Researcher: A lone tryptophan sits near the tail of our target, a DUF3006 domain-containing protein from Eubacteriales, possibly one domain of a longer chain.

The target sequence is MIVVVDRFEGKFAVIEFPDRTTKDVPLDNLPSSLKPGDCLLFDDGKYSVAPEETEKRKAIIRDMMKSMWSDK

Our starting minibinder, 93 residues long, is GKSGADELLKKFEEAEKKKEKIDFAKVIEAAKKIIKAEEKKDFKKESPKSKRAKRILKKMEKMYKDMQKKLGRPQRRALMKAYLEKIKEILNQ

Predicted complex (target, then binder):
């Protein structure tokens, strides 16, 4: 399933699941160099980067912001 | 930058840095009050500035209603921040 990095708290990342619940996951169990908004594949108890989903969500945000900025 | 929008954006950014869960409904209500207060300063309810800011507020409200199911909190937080930045830019012109 796809999950998302909400924020970081000390040595943990707060991970948001599709049902909008969150889980504090130790950074040792996560890929390196994560940022808020990065998507992860959670499968078989393991987290891996999901760069295609991350970029898809960034594109959705850009399109919504482009519509906002072009509206006079 | 001397509108209430500057202060709201600063509080939003501070809450991000403090890793606090931001209440988006309260942010929207604060933005509404700020736009209303700026209208009183201008003595013109339907000024171009006020109209533009109100359109951005409507987009914030629509995003809040429509995107809770489609986007996670960090994406919705990024959009909220962008809407606040736009309102600040409009009101500071």
């Amino acid at each position: 399933m796809i999950v998302v990095v909400d924020r970081f708290e000390g040595k943990f990342a707060v991970i948001e699941f599709p049902d909008r619940t969150t889980k504090d996951v130790p950074l040792d169990n996560l890929p390196s160099s994560l940022k808020p908004g990065d998507c992860l594949l959670f499968d078989d108890g393991k987290y891996s980067v999901a760069p295609e989903e991350t970029e898809k969500r960034k594109a959705i945000i850009r399109d919504m912001m482009k519509s906002m900025w072009s509206d006079k | 930058g001397k509108s209430g929008a500057d202060e709201l954006l600063k509080k939003f950014e501070e809450a991000e840095k403090k890793k606090e869960k931001i209440d988006f409904a309260k942010v929207i209500e604060a933005a509404k009050k700020i736009i209303k207060a700026e209208e009183k300063k201008d003595f013109k309810k339907e000024s171009p500035k006020s109209k533009r800011a109100k359109r951005i507020l409507k987009k914030m409200e629509k995003m809040y209603k429509d995107m809770q199911k489609k986007l996670g909190r960090p994406q919705r937080r990024a959009l909220m921040k962008a809407y606040l930045e736009k309102i600040k830019e409009i009101l500071n012109q």

How do they meet?

Modeller: All the structures and interface effects here are computational predictions, not measurements. The binder's fourth helix runs from the target's strands, around Val4, Asp6 and Glu16, along a greasy helical face from Ile61 to that tryptophan, Trp69. Mutations are always in the binder, and the partners they touch are the target's.

Researcher: Take lysine 70 to glutamate, in a loop where the lysine grazes Arg20.

Modeller: It scores about level with the start, which remains the incumbent. Glutamate only brushes Arg20 and Arg57, probably too lightly for its charge to matter.

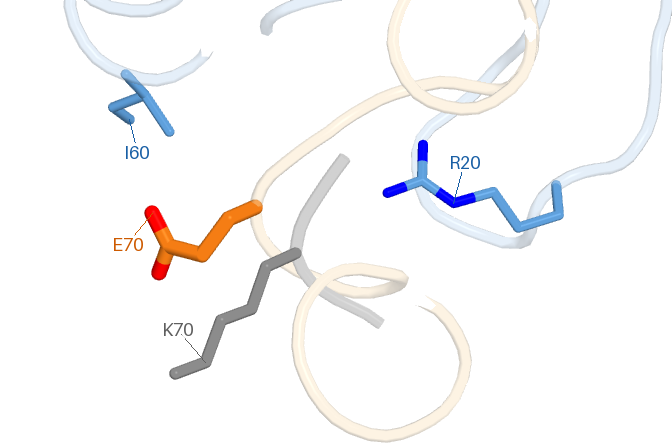
Lysine 70 to glutamate near Arg20 and Ile60, with the old side chain gray, the new one orange and target residues blue. In every panel, a dashed line is a polar contact in that particular model; the text counts only contacts that most of the models share.

Researcher: Suppose that mutation comes with lysine 19 to glycine? Lys19, in another loop, has a backbone hydrogen bond with Arg7.

Modeller: The pair comes out ahead in the prediction and becomes the incumbent. Gly19 keeps the bond, and the binder's Arg52 gains one to the backbone of Lys72. Since Glu70 alone changes little, glycine probably makes the difference, perhaps by letting the loop settle.

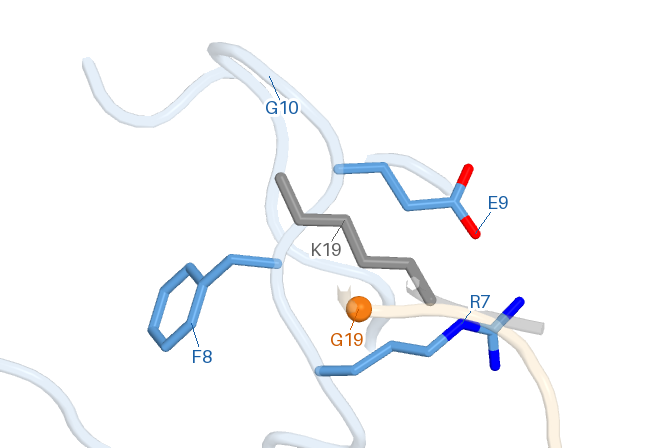
Lysine 19 to glycine, beside the target's Arg7, Phe8 and Glu9.

Researcher: What about arginine 52 to glutamate, arginine 73 to asparagine and proline 74 to threonine? Arg52 holds Lys72. In the fourth helix, Arg73 contacts Glu16 and forms a salt bridge with Asp6, while Pro74 nestles against Val4, Asp6 and Gly37.

Modeller: Predicted affinity decreases sharply. Glu52 loses its partner, Asn73 keeps just a backbone bond with Glu16, and Thr74 engages only Asp6. Losing both the charge pairing and proline's fit probably costs dearly.

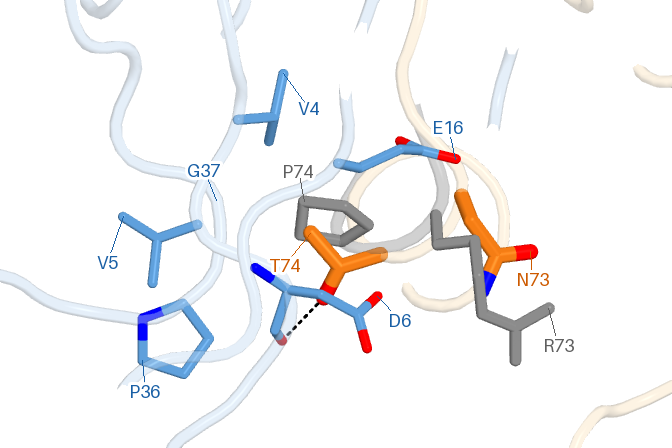
Proline 74 to threonine and arginine 73 to asparagine, near the target's Val4, Asp6 and Glu16.

Researcher: And glutamate 20 to tryptophan with proline 74 to lysine? The loop glutamate skims Arg7, and the proline has its seat against the strands.

Modeller: That candidate scores far below the incumbent, and no reliable binding arrangement emerges. A long, charged lysine may not fit the proline's place, though the tryptophan could also be responsible.

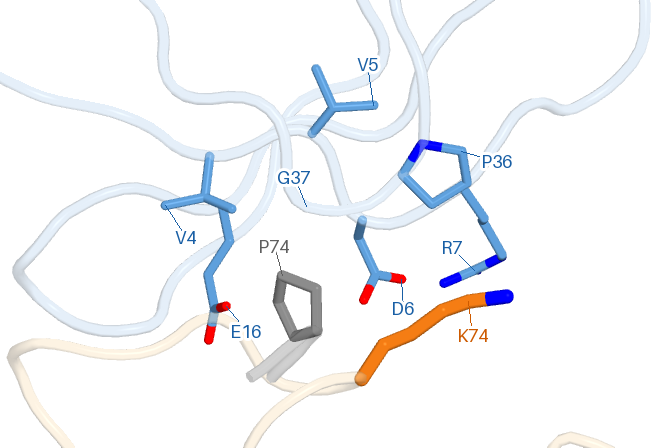
Proline 74 to lysine, near the target's Val4, Asp6 and Gly37.

Researcher: How does alanine 82 to glycine fare? That fourth-helix alanine rests against Met65.

Modeller: The modelled interaction gets stronger, making this the incumbent. Gly82 lightly touches Met65, Met68 and Trp69. The binder's Glu89 now reaches Trp69, its Lys59 pairs with Asp71, and its Gln75 hydrogen-bonds to Arg57. Glycine usually destabilizes helices, but dropping the methyl may let these surfaces sit closer.

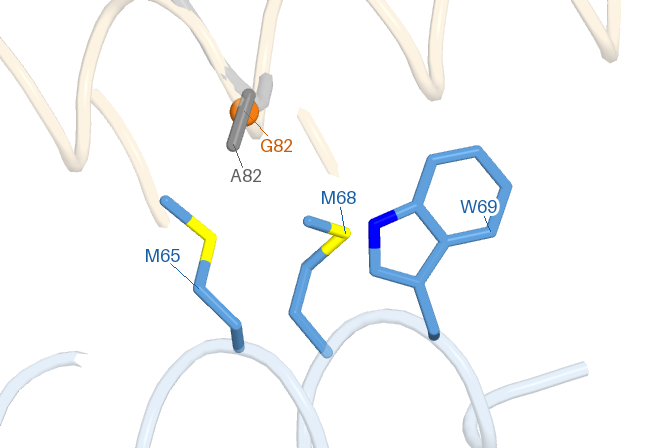
Alanine 82 to glycine, facing the target's Met65, Met68 and Trp69.

Researcher: Consider lysine 21 to tyrosine, glutamine 75 to tyrosine and arginine 77 to leucine. Lys21 leans on Arg7, Gln75 contacts Arg57 and Ile61, and Arg77 grips Asp6 by a salt bridge and a bond to its backbone.

Modeller: Together they are expected to hurt badly. Tyr75 spreads across Gly37, Arg57, Lys58 and Ile61, but Tyr21 and Leu77 find no lasting partner. The added bulk apparently cannot make up for the lost polar contacts.

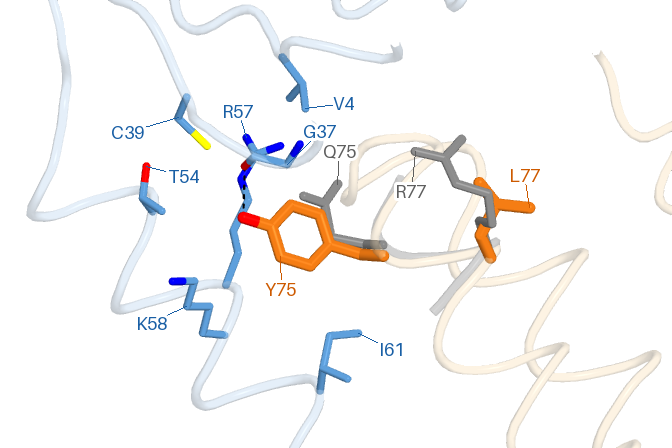
Glutamine 75 to tyrosine and arginine 77 to leucine, with the target's Gly37, Arg57, Lys58 and Ile61.

Researcher: What of arginine 55 to glutamate with glutamine 75 to aspartate? From the third helix, Arg55 holds Asp71 and the backbone of Lys72, while Gln75 bonds to Arg57.

Modeller: This comes out behind in the prediction. Asp75 forms a salt bridge with Arg57, but Glu55 lets go of the target's tail, plausibly repelled by Asp71. One new charge pair need not repay the loss of another.

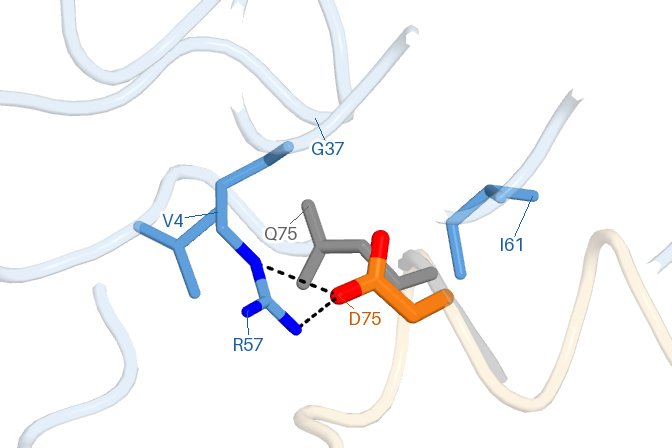
Glutamine 75 to aspartate, near the target's Arg57 and Ile61.

Researcher: Take lysine 21 to glutamate, arginine 77 to lysine and glycine 82 to alanine. The originals touch Arg7, Asp6 and, faintly, the patch around Met65.

Modeller: The modelled interaction gets much weaker. Glu21 and Lys77 make no persistent contact, and the binder's Glu89 leaves Trp69. Lysine keeps the charge but may lack arginine's hydrogen-bonding geometry, although Ala82 also undoes an earlier gain.

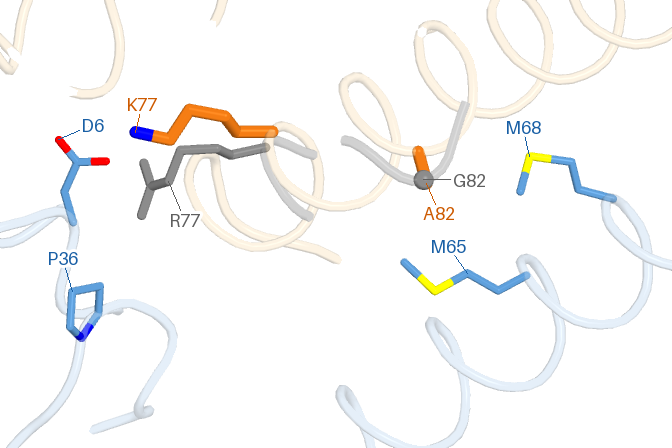
Glycine 82 to alanine and arginine 77 to lysine, with the target's Asp6, Met65 and Met68.

Researcher: And leucine 79 to methionine alone? The leucine lies against Ile61, Met64 and Met65.

Modeller: It scores below the incumbent. Methionine keeps those partners, but the binder's Lys21 leaves Arg7 and its Gln75 loses the bond to Arg57. A small shift in seating may be responsible.

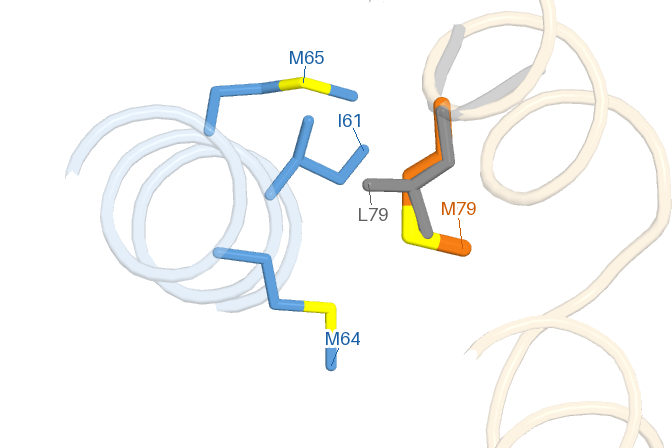
Leucine 79 to methionine, against the target's Ile61, Met64 and Met65.

Researcher: How about leucine 71 to lysine, arginine 73 to leucine and alanine 78 to isoleucine? Leu71 touches Ile60 and has a backbone bond with Arg20, Arg73 holds Asp6 and Glu16, and Ala78 grazes Met65.

Modeller: Predicted affinity decreases steeply, and the complex has no trustworthy placement. Taking arginine away from the acidic patch is one suspect, and adding lysine near Arg20 is another.

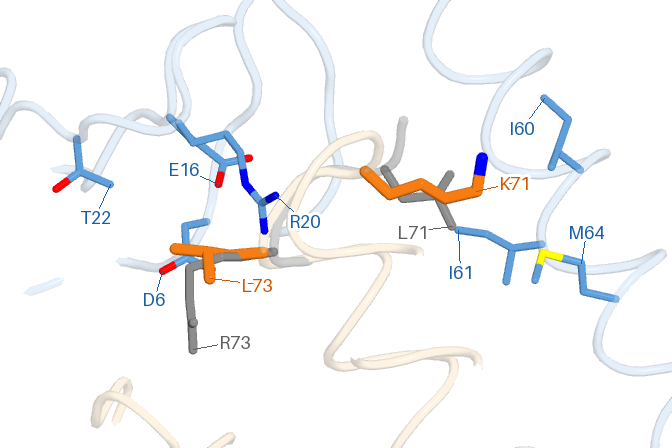
Arginine 73 to leucine and leucine 71 to lysine, near the target's Asp6, Glu16, Arg20 and Ile60.

Researcher: Consider methionine 67 to glutamate, leucine 71 to valine and arginine 76 to lysine. Met67 has no regular partner in the incumbent, Leu71 meets Ile60 and Arg20, and Arg76 pairs with Glu16 but sits near the like-charged Arg20.

Modeller: These are expected to help, and all carry forward. Glu67 brushes Arg20, Val71 keeps the backbone bond, and Lys76 disengages. The binder's Glu70 now touches Arg57 and forms a salt bridge with Lys56. Better charge matching may explain the gain, but no single mutation can take the credit.

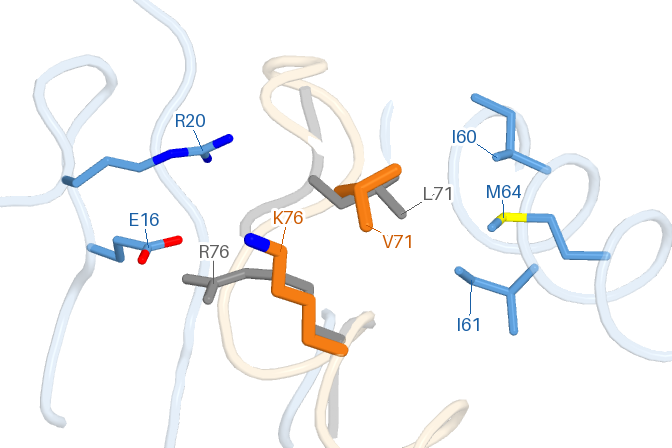
Leucine 71 to valine and arginine 76 to lysine, near the target's Glu16, Arg20 and Ile60.

Researcher: What about valine 27 to isoleucine, glutamate 67 to tyrosine and arginine 77 to glutamate? Val27, in the second helix, is clear of the target, Glu67 skims Arg20, and Arg77 grips Asp6.

Modeller: The candidate falls far behind in the prediction, without a dependable docking position. Glu77 would face Asp6 with a like charge, so repulsion is a likely contributor.

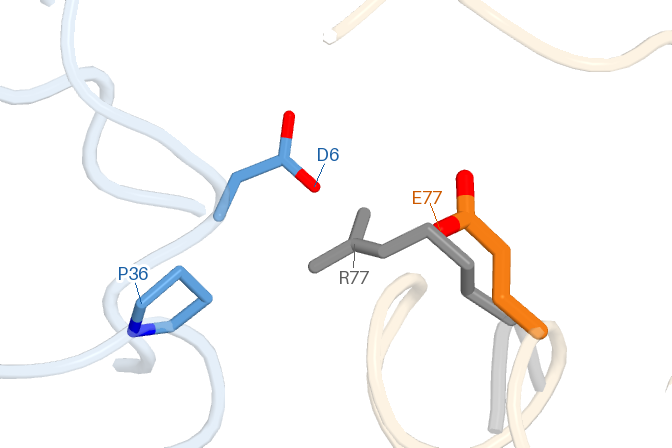
Arginine 77 to glutamate, near the target's Asp6 and Pro36.

Researcher: And valine 27 to isoleucine with leucine 79 to methionine? Only the leucine has partners, namely Ile61, Met64 and Met65.

Modeller: Predicted affinity is essentially unchanged, so the incumbent stays. Ile27 remains off the interface, and Met79 covers the same residues. The contacts don't explain why methionine carries no apparent cost here.

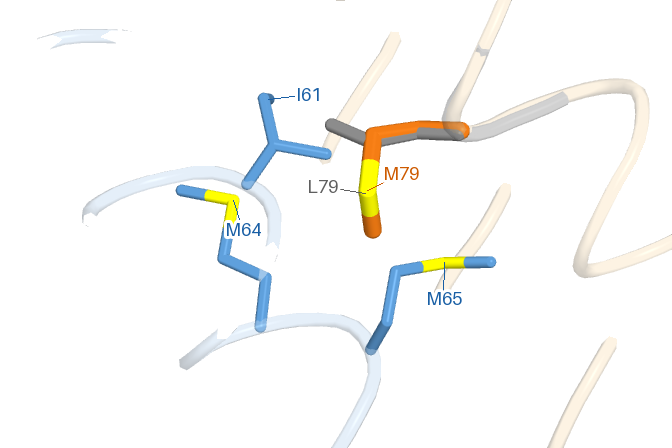
Leucine 79 to methionine, beside the target's Ile61, Met64 and Met65.

Researcher: Take lysine 59 to leucine, proline 74 to asparagine and leucine 79 to tryptophan. Lys59 touches Met68 and pairs with Asp71, Pro74 sits against Val4, Asp6 and Gly37, and Leu79 covers the greasy helix.

Modeller: That scores well below the incumbent. Leu59 keeps Met68 but cannot form the salt bridge. Asn74 bonds to the backbone of Val5 and Gly37 yet leaves Asp6, and Trp79 misses Met65. The new shapes probably fit less well, though their effects cannot be separated.

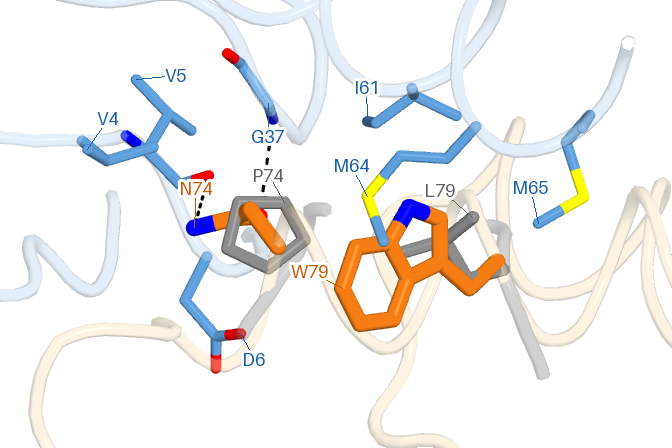
Proline 74 to asparagine and leucine 79 to tryptophan, with the target's Val5, Gly37, Ile61 and Met64.

Researcher: How does arginine 77 to glutamate do with glycine 82 to alanine? The arginine holds Asp6, and the glycine skims Met65, Met68 and Trp69.

Modeller: The pair is expected to hurt greatly, and the binder's placement becomes uncertain. Earlier designs dock with Ala82, which points to the charge reversal beside Asp6 as the larger problem.

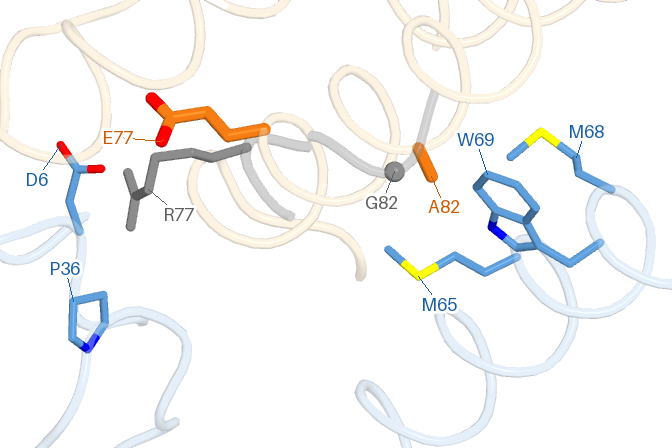
Glycine 82 to alanine and arginine 77 to glutamate, with the target's Asp6, Met65, Met68 and Trp69.

Researcher: What of aspartate 66 to asparagine, leucine 79 to methionine and glutamate 85 to arginine? Asp66 grazes Arg20 from its loop, Leu79 meets Ile61, Met64 and Met65, and Glu85 has no partner.

Modeller: Predicted affinity increases, and this becomes the incumbent. Asn66 brushes Arg20 and Met64, Met79 keeps the same partners, and Arg85 stays free. The contacts offer no clear explanation, and methionine's mixed showing argues against crediting it alone.

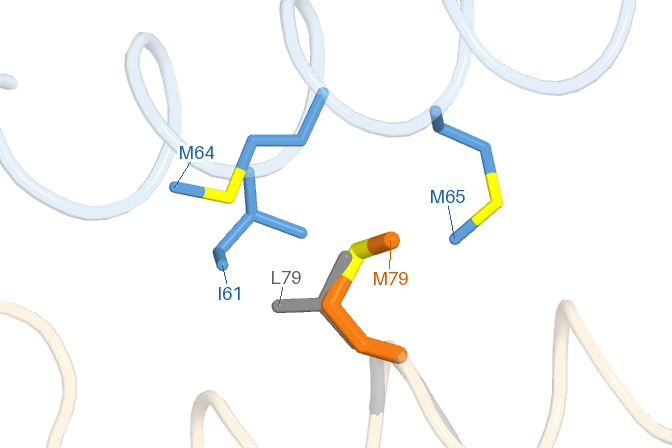
Leucine 79 to methionine, facing the target's Ile61, Met64 and Met65.

Researcher: Consider glycine 19 to alanine with glutamine 75 to threonine. Gly19 has its backbone bond with Arg7, and Gln75 bonds to Arg57 while lying against it and Ile61.

Modeller: The modelled interaction gets far weaker. Ala19 touches Arg7, Phe8 and Pro36, but its backbone bond moves to Phe8. The shorter Thr75 still bonds to Arg57 without lying along it. The binder's Gln68, Lys69 and Glu70 also lose contacts, suggesting a shifted fit.

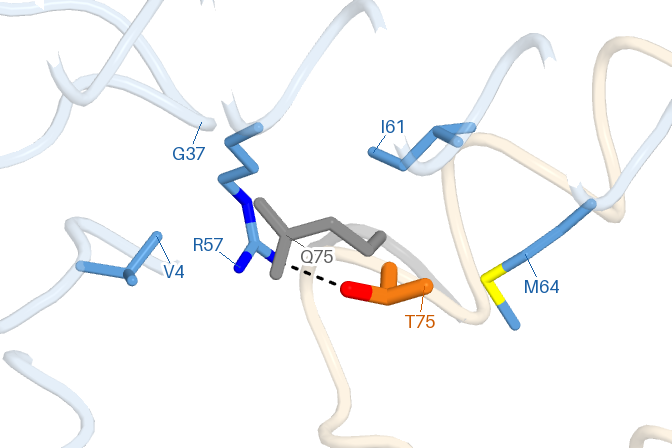
Glutamine 75 to threonine, near the target's Arg57 and Ile61.

Researcher: And proline 74 to arginine with methionine 79 to leucine? The proline touches Val4, Asp6 and Gly37, and the methionine touches Ile61, Met64 and Met65.

Modeller: It scores far below the incumbent, with no credible bound arrangement. Leu79 works in earlier designs, so arginine crowding the proline's seat is the likelier cause.

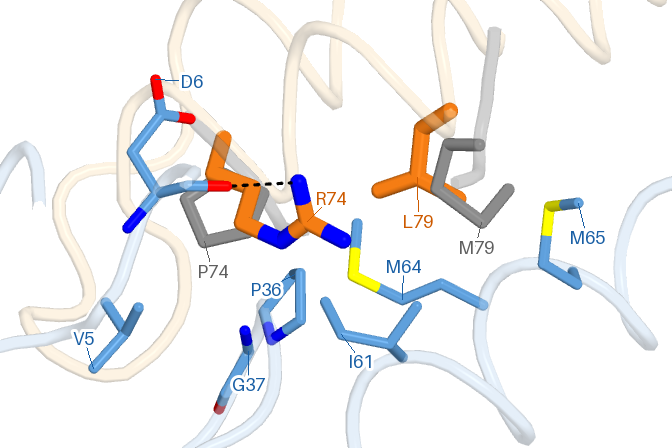
Proline 74 to arginine and methionine 79 to leucine, with the target's Asp6, Gly37, Ile61 and Met64.

Researcher: Which design is best overall?

Modeller: The incumbent, which comes out far ahead of the start in the prediction. It carries the mutations to Gly19, Asn66, Glu67, Glu70, Val71, Lys76, Met79, Gly82 and Arg85.

Its sequence is GKSGADELLKKFEEAEKKGEKIDFAKVIEAAKKIIKAEEKKDFKKESPKSKRAKRILKKMEKMYKNEQKEVGRPQKRAMMKGYLRKIKEILNQ

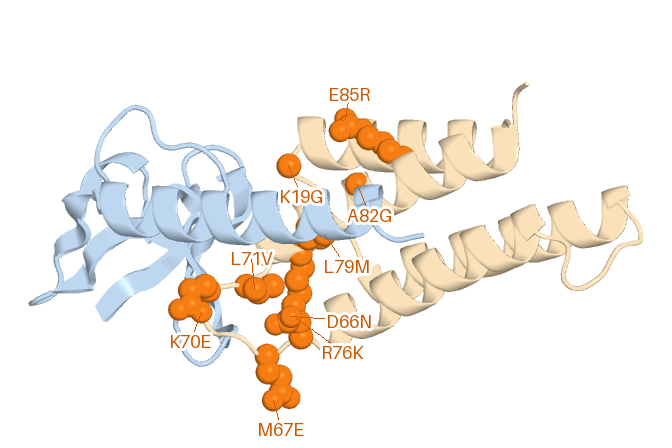
The whole final complex, with the target pale blue, the binder pale orange and side chains that differ from the start as orange spheres.

Researcher: So what does this target want from a binder?

Modeller: At the target's strands, the predictions favor the binder's Arg73 and Arg77 against Asp6, with compact Pro74 between them and Gly19 beside Arg7. Along the target's helix, they favor Gln75 at Arg57, leucine or methionine at binder position 79, and glycine at 82. The binder's Tyr83, Lys86 and Glu89 cover Met68 and Trp69, though no mutation tests them. Charges match at the edges, with the binder's Glu70 at Lys56 and its Arg55 and Lys59 at the target's tail.

The predictions disfavor replacing binder residues 73, 74, 75 or 77, especially with an acid at 77 or a long, charged side chain at 74. Those substitutions all come alongside other mutations, so the case for each position remains an inference.